# Substitutions in a minibinder against a Nocardioides nuclear transport factor 2 family protein

Target sequence: MGQQAEIERRVARLYAEYARAVDDGDLVALRAMVADDVVITRGGETFPGVEEFMAVYQGVVDAGVPCQHAVTGLLVDATPGGGLRVRAYFRALFFDATGTRLVVGRYDDDLVEVDGHLRFAHKRNLVERVVALPASSI

Starting minibinder: DEEREERREKKRRLIEAVRRVSEADPEESDPSYSLSELRDALQDAIDLNSSDPEVQDAMMKLLILLMV

A model of the two together, with the target as the first chain:
Amino acid sequence: MGQQAEIERRVARLYAEYARAVDDGDLVALRAMVADDVVITRGGETFPGVEEFMAVYQGVVDAGVPCQHAVTGLLVDATPGGGLRVRAYFRALFFDATGTRLVVGRYDDDLVEVDGHLRFAHKRNLVERVVALPASSI
Amino acid sequence: DEEREERREKKRRLIEAVRRVSEADPEESDPSYSLSELRDALQDAIDLNSSDPEVQDAMMKLLILLMV
Repeated sequence: MGQQAEIERRVARLYAEYARAVDDGDLVALRAMVADDVVITRGGETFPGVEEFMAVYQGVVDAGVPCQHAVTGLLVDATPGGGLRVRAYFRALFFDATGTRLVVGRYDDDLVEVDGHLRFAHKRNLVERVVALPASSI
Repeated sequence: DEEREERREKKRRLIEAVRRVSEADPEESDPSYSLSELRDALQDAIDLNSSDPEVQDAMMKLLILLMV
């Protein structure tokens, strides 16, 4: 049981770091979180390679839309071949001049260990709901 | 003038890209759009730098599809 708890703590840290890196536009941190042969899935489409992963997040940084991600409900399972499968819920708020969008969805990711560090091997994001809210006045 | 025409063309491409994504059949094995097309559309929205609600809505849809 101690080994599973330690794995879960390491996974929780990775997802906290991921959420912060995305929200802060920290491309260096994001690059460090993925395997060299990472695959991403968005909107039912699958895109191979770290260059595609980084191009997505470069676009997010260039758009400059403030956002905040929350990741909850992490379930961590071992996979054949020694990796990990992680399922989680996410919620992301995007703030723009026309209003706020609350995005609700799930991650279903594969992780590998590279030189003692957990990295995304496949990041699968599934958007389930987008809720439109009025623009913030703060 | 030439700058105004370029902006209208960028807006047209952006709206069309979002329409294709919105109308895509998720069961189709050969999707009607690619990641590079979505990134180009997002770049068009950024370059427009417009308070036009239609442009802002399109940019948000692309960000949500590409990023989360």

All structures and binding effects described here were computed, not measured.

## Design 1

The starting binder, the first parent, received L42I + L63Y + I64N. Its L42 lay against target G59, L63 against target V60, A63 and V65, and I64 against target F94, R101, V103, V127 and V130.

The design underperformed in silico. No reliable pose emerged, but a polar asparagine plausibly suited the largely hydrophobic patch around position 64 poorly.

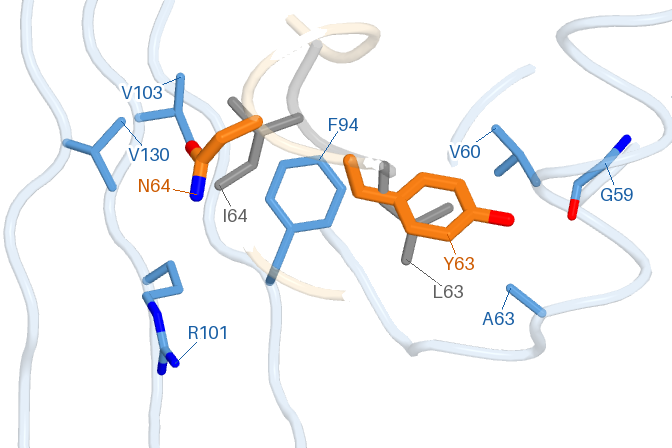
I64N and L63Y, overlaid on the parent's pose, with old side chains gray, new ones orange and target residues, including V60 and F94, blue. Here and below, any dashes link polar atoms that lie close in one sampled model; the text goes by what most predictions agree on, which may be fewer bonds.

## Design 2

In I46R + L66D, binder I46 had rested on target D62 and A63, while L66 had touched target V56 and hydrogen-bonded through the backbone to target R42.

This design scored below the parent. Its placement was uncertain, though charging two nonpolar contacts may have made them costly to bury.

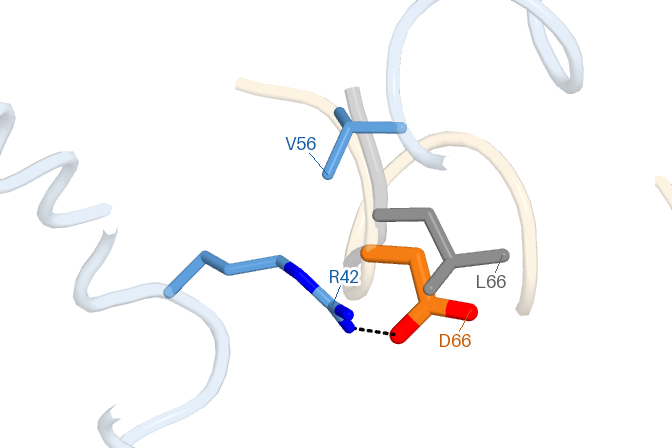
L66D beside target R42 and V56.

## Design 3

L42H + I64M + L65I revisited the binder's contacts with target G59 and the F94 patch, and changed L65, which grazed target R42 and G43.

The result was a predicted loss. Without a dependable pose, the cause remained unclear; even hydrophobic methionine may have been the wrong shape for position 64.

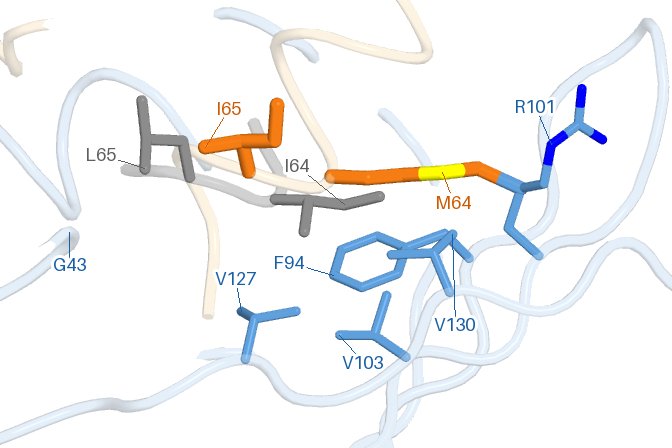
I64M and L65I near target G43, F94 and V127.

## Design 4

Next came L35V + R39H + P53M + M60F. Binder L35 met target F47, E52 and V56, and R39 touched target A55 and formed a salt bridge with E52. Binder P53 had no stable contact, while M60 lay on target F94, D96 and R101.

The design was a poorer predicted binder. It could not be placed confidently, but losing the charge pair or fitting a rigid ring at position 60 could have contributed.

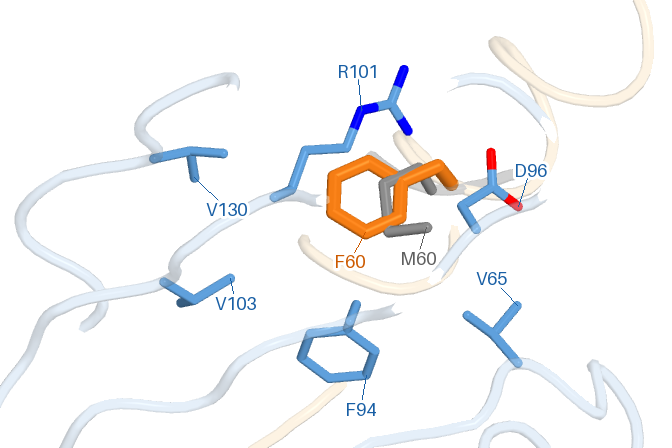
M60F among target F94, D96 and R101.

## Design 5

D57E + M59I + M67A altered the binder's last helix and tail. D57 formed a salt bridge with target R101, and M59 brushed target V65. M67 contacted target V22, V60, C67 and F94, with a backbone hydrogen bond to Y57.

The design outperformed the parent in silico and replaced it. E57 kept the salt bridge, and I59 remained peripheral. A67 made backbone hydrogen bonds to target R42 and N125, while binder V68 moved from target F90 and F94 to Y57 and V60. A smaller residue may have let the tail resettle, though its effect was not isolated.

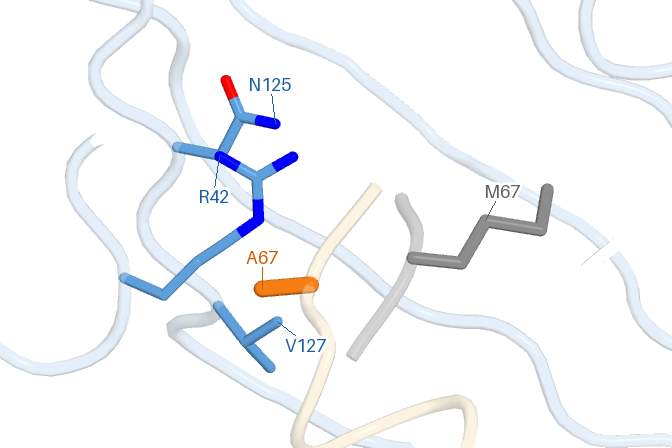
M67A near target R42, N125 and V127, with the old binder overlaid on the new pose.

## Design 6

L35Y + R39M + Q56M changed the binder's leucine beside target F47, its arginine paired with target E52, and a glutamine skimming target D96 and T98.

A predicted loss followed. Y35 gained a backbone hydrogen bond to target E45, and M56 settled on target A97 and T98, but M39 only grazed target A55 and G59. The additions perhaps failed to repay the lost salt bridge.

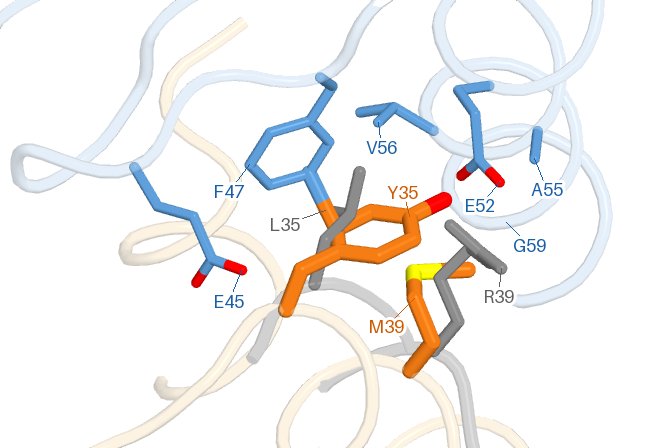
L35Y and R39M near target E45, F47 and E52.

## Design 7

In I59R + I64V, binder I59 had only brushed target A63 and V65, whereas I64 had sat against target R101, V103 and V130.

This design scored above the parent and was carried forward. R59 leaned on target V65 and formed a salt bridge with D96, while V64 kept the isoleucine's partners and added target F94. Arginine probably suited this edge by offering both a nonpolar stem and a charged tip, though valine may have helped too.

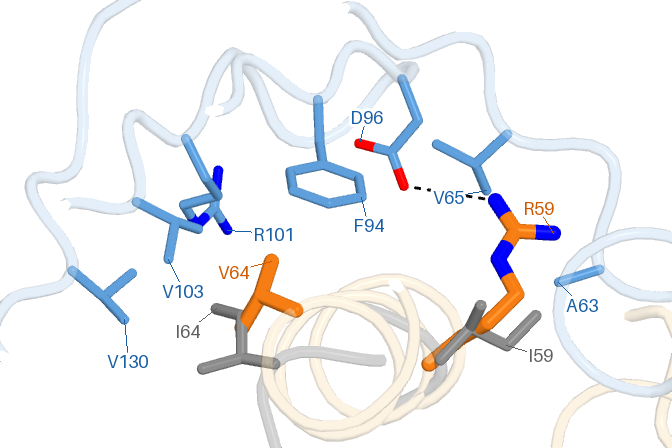
I64V and I59R with target V65, F94 and D96.

## Design 8

L62V + V68N paired a binder position lacking steady target contact with the terminal residue. V68 touched target R42, F90, N125 and V127, and made backbone hydrogen bonds to Y18, Y107 and N125.

The design was a better predicted binder and became the parent. N68 preserved those backbone bonds and the F90 contact, and added a hydrogen bond to target H69. V62 stayed off the interface, so a small amide fitting this partly polar pocket was the likelier, though unproven, explanation.

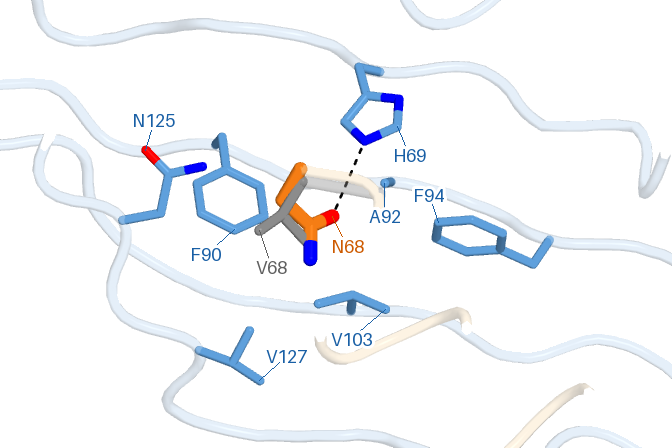
V68N among target H69, F90 and N125.

## Design 9

The substitutions were E57Y + L63F + N68Q. Binder E57 now only skimmed target T98 and R101, L63 lay on target V60, V65 and F94, and N68 occupied the pocket by target F90.

The design scored far below the parent. Y57 made little contact and F63 added target A63, but Q68 lost the hydrogen bonds to target H69 and N125, along with the F90 contact. Glutamine's extra carbon may have been too much for the pocket.

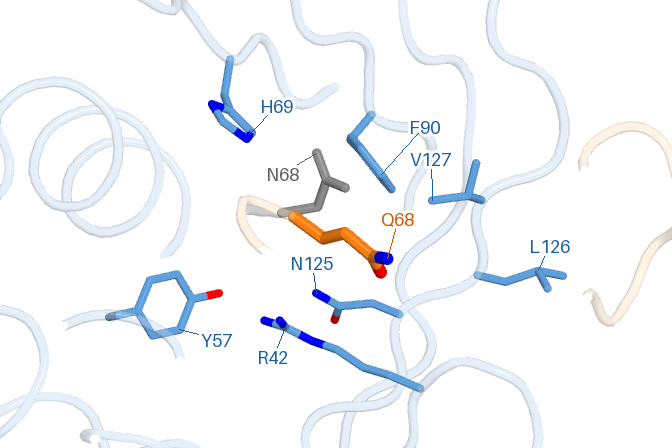
N68Q near target H69, F90 and N125.

## Design 10

L42G + E57Q + V64Q + N68T changed binder residues facing target G59, R101, the F94 patch and the F90 pocket, respectively.

The predicted loss was large. No trustworthy pose was found. Glycine could have loosened the binder's middle helix, and glutamine at position 64 put a polar group where a hydrophobic one had been.

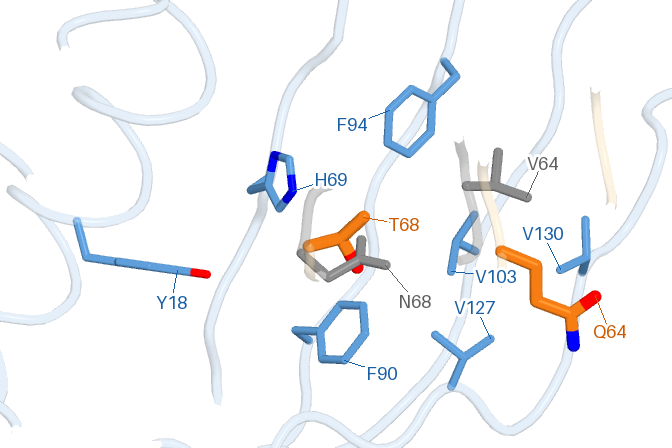
N68T and V64Q near target F90, F94 and V103.

## Design 11

With S34H + A67Y, two small binder residues grew. S34 had grazed target E45, and A67 had nestled against target V60 and F94, with a backbone hydrogen bond to H69.

The design underperformed in silico by a wide margin. Its pose was unresolved, but tyrosine may have crowded the tail, consistent with the earlier gain that included shrinking position 67.

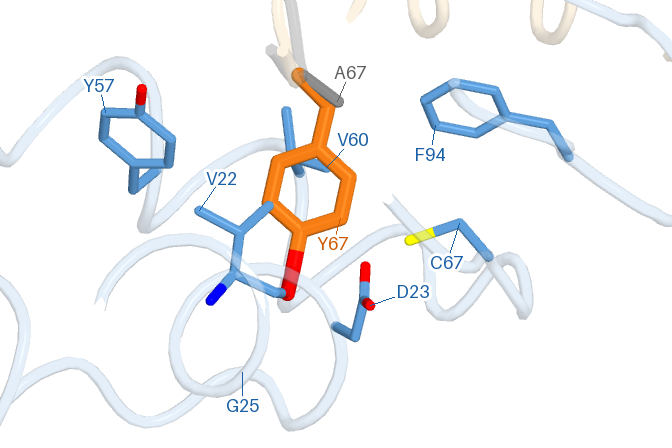
A67Y among target V22, Y57, V60 and F94.

## Design 12

In P31G + R39L + V64T + N68K, binder P31 had lightly touched target E45 and R39 had paired with target E52. Binder V64 had sat on the F94 patch, and N68 in the F90 pocket.

This was a much poorer predicted binder. With no credible pose, the suspects included the removed charge pair, a hydroxyl on a hydrophobic patch and a long lysine in a pocket bordered by target R42.

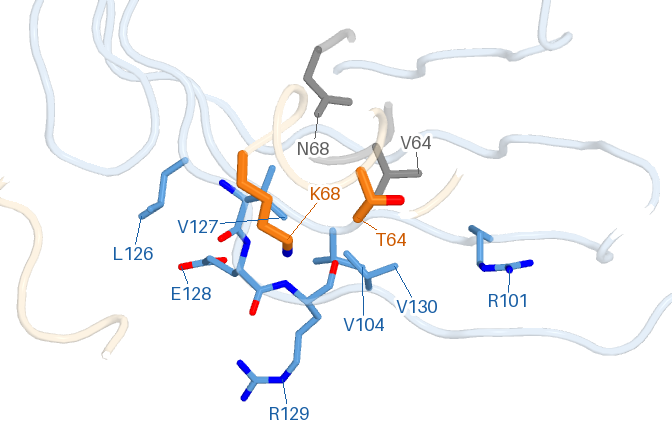
N68K and V64T, overlaid on the parent's pose, with target R101, V127 and V130.

## Design 13

Next was V18A + L35I + I46V + Q56L. Binder V18 had no lasting target contact, L35 touched target F47 and V56, I46 met target D62 and A63, and Q56 skimmed target D96, A97 and T98.

The design produced a predicted gain and became the parent. I35 lay against target R42, E45 and F47, with a backbone hydrogen bond to E45, while the other substituted positions kept their contact patterns. Binder R39 reached target V56 and L42 reached target A63, suggesting a better-seated middle helix. The gain came despite N68 losing its bond to target H69 and binder E27 approaching the like-charged target E128.

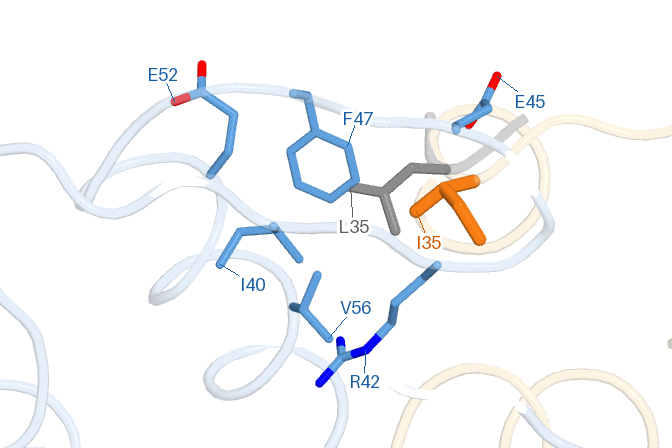
L35I beside target R42, E45 and F47.

## Design 14

I35F + E57D + M60S + N68D altered the binder's contact with target F47, its salt bridge to target R101, its methionine across target F94, F95, D96 and R101, and its terminal asparagine by target F90.

The design scored below the parent. F35 still met target F47, and D57 kept the salt bridge. S60 hydrogen-bonded to target D96 and R101 but left both phenylalanines, while D68 lost the backbone bond to target N125. The new polar contacts probably could not replace the hydrophobic burial.

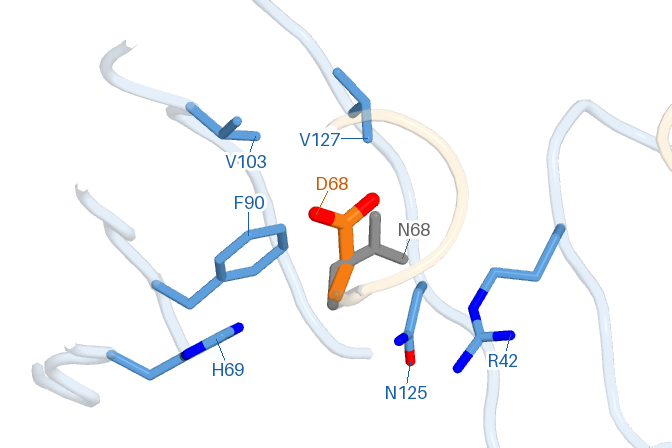
N68D near target R42, F90 and N125.

## Design 15

Before L42K + N68Q, binder L42 rested on target G59 and A63. N68 touched target F90 and N125, with backbone hydrogen bonds to Y18, Y107 and N125.

A large predicted loss resulted. K42 formed a salt bridge with target D62 but left A63. Q68 lost target F90 and the backbone bonds to Y18 and N125. As in design 9, glutamine seemed to unseat the terminus, although lysine may have shared the blame.

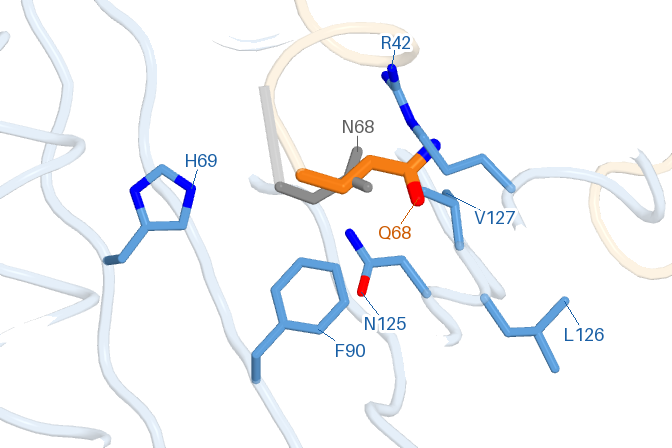
N68Q with target F90, N125 and V127.

## Design 16

E57D + M60I shortened the binder glutamate paired with target R101 and replaced the methionine spanning target F94, F95, D96 and R101.

The design underperformed in silico. D57 retained the salt bridge, but I60 missed target F95, and binder R59 slipped off target V65. Methionine's flexible, unbranched chain may have followed this surface better.

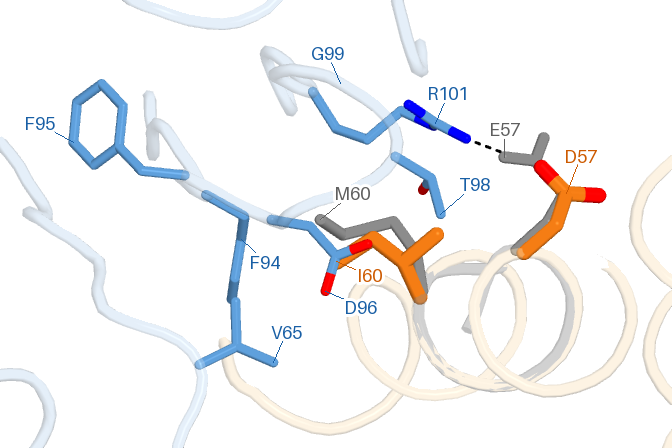
M60I and E57D near target F94, F95 and R101.

## What the predictions favor

Design 13 was the best overall and a far better predicted binder than the start, with a confidently modelled interface.

Final sequence: DEEREERREKKRRLIEAARRVSEADPEESDPSYSISELRDALQDAVDLNSSDPEVLEARMKVLVLLAN

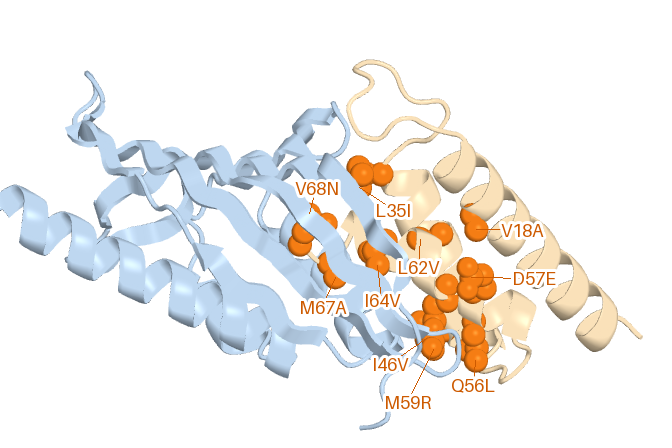
The final complex, with the target pale blue, the binder pale orange and side chains differing from the start as orange spheres.

Because substitutions always came in groups, these preferences are inferences. The predictions favor a hydrophobic core of binder M60, L63, V64 and A67 around target F94, with L66 against target V56. The terminus appears to need backbone hydrogen bonds to target Y18, Y107 and N125, best supported by a small residue at binder position 67 and asparagine at 68.

Along the middle helix, the predictions favor aliphatic binder residues: I35 by target F47, and L42 and V46 by target G59, D62 and A63, with R39 retained. At the edges, they favor complementary charges, pairing binder E57 with target R101, R59 with target D96, and E27 with target R129.

They argue against aromatic rings at binder positions 35, 60, 63 and 67, polar residues at 60 and 64, replacing L42, and longer or charged side chains at 68. An added salt bridge or hydrogen bond is not expected to suffice when existing packing or the terminal backbone bonds are sacrificed.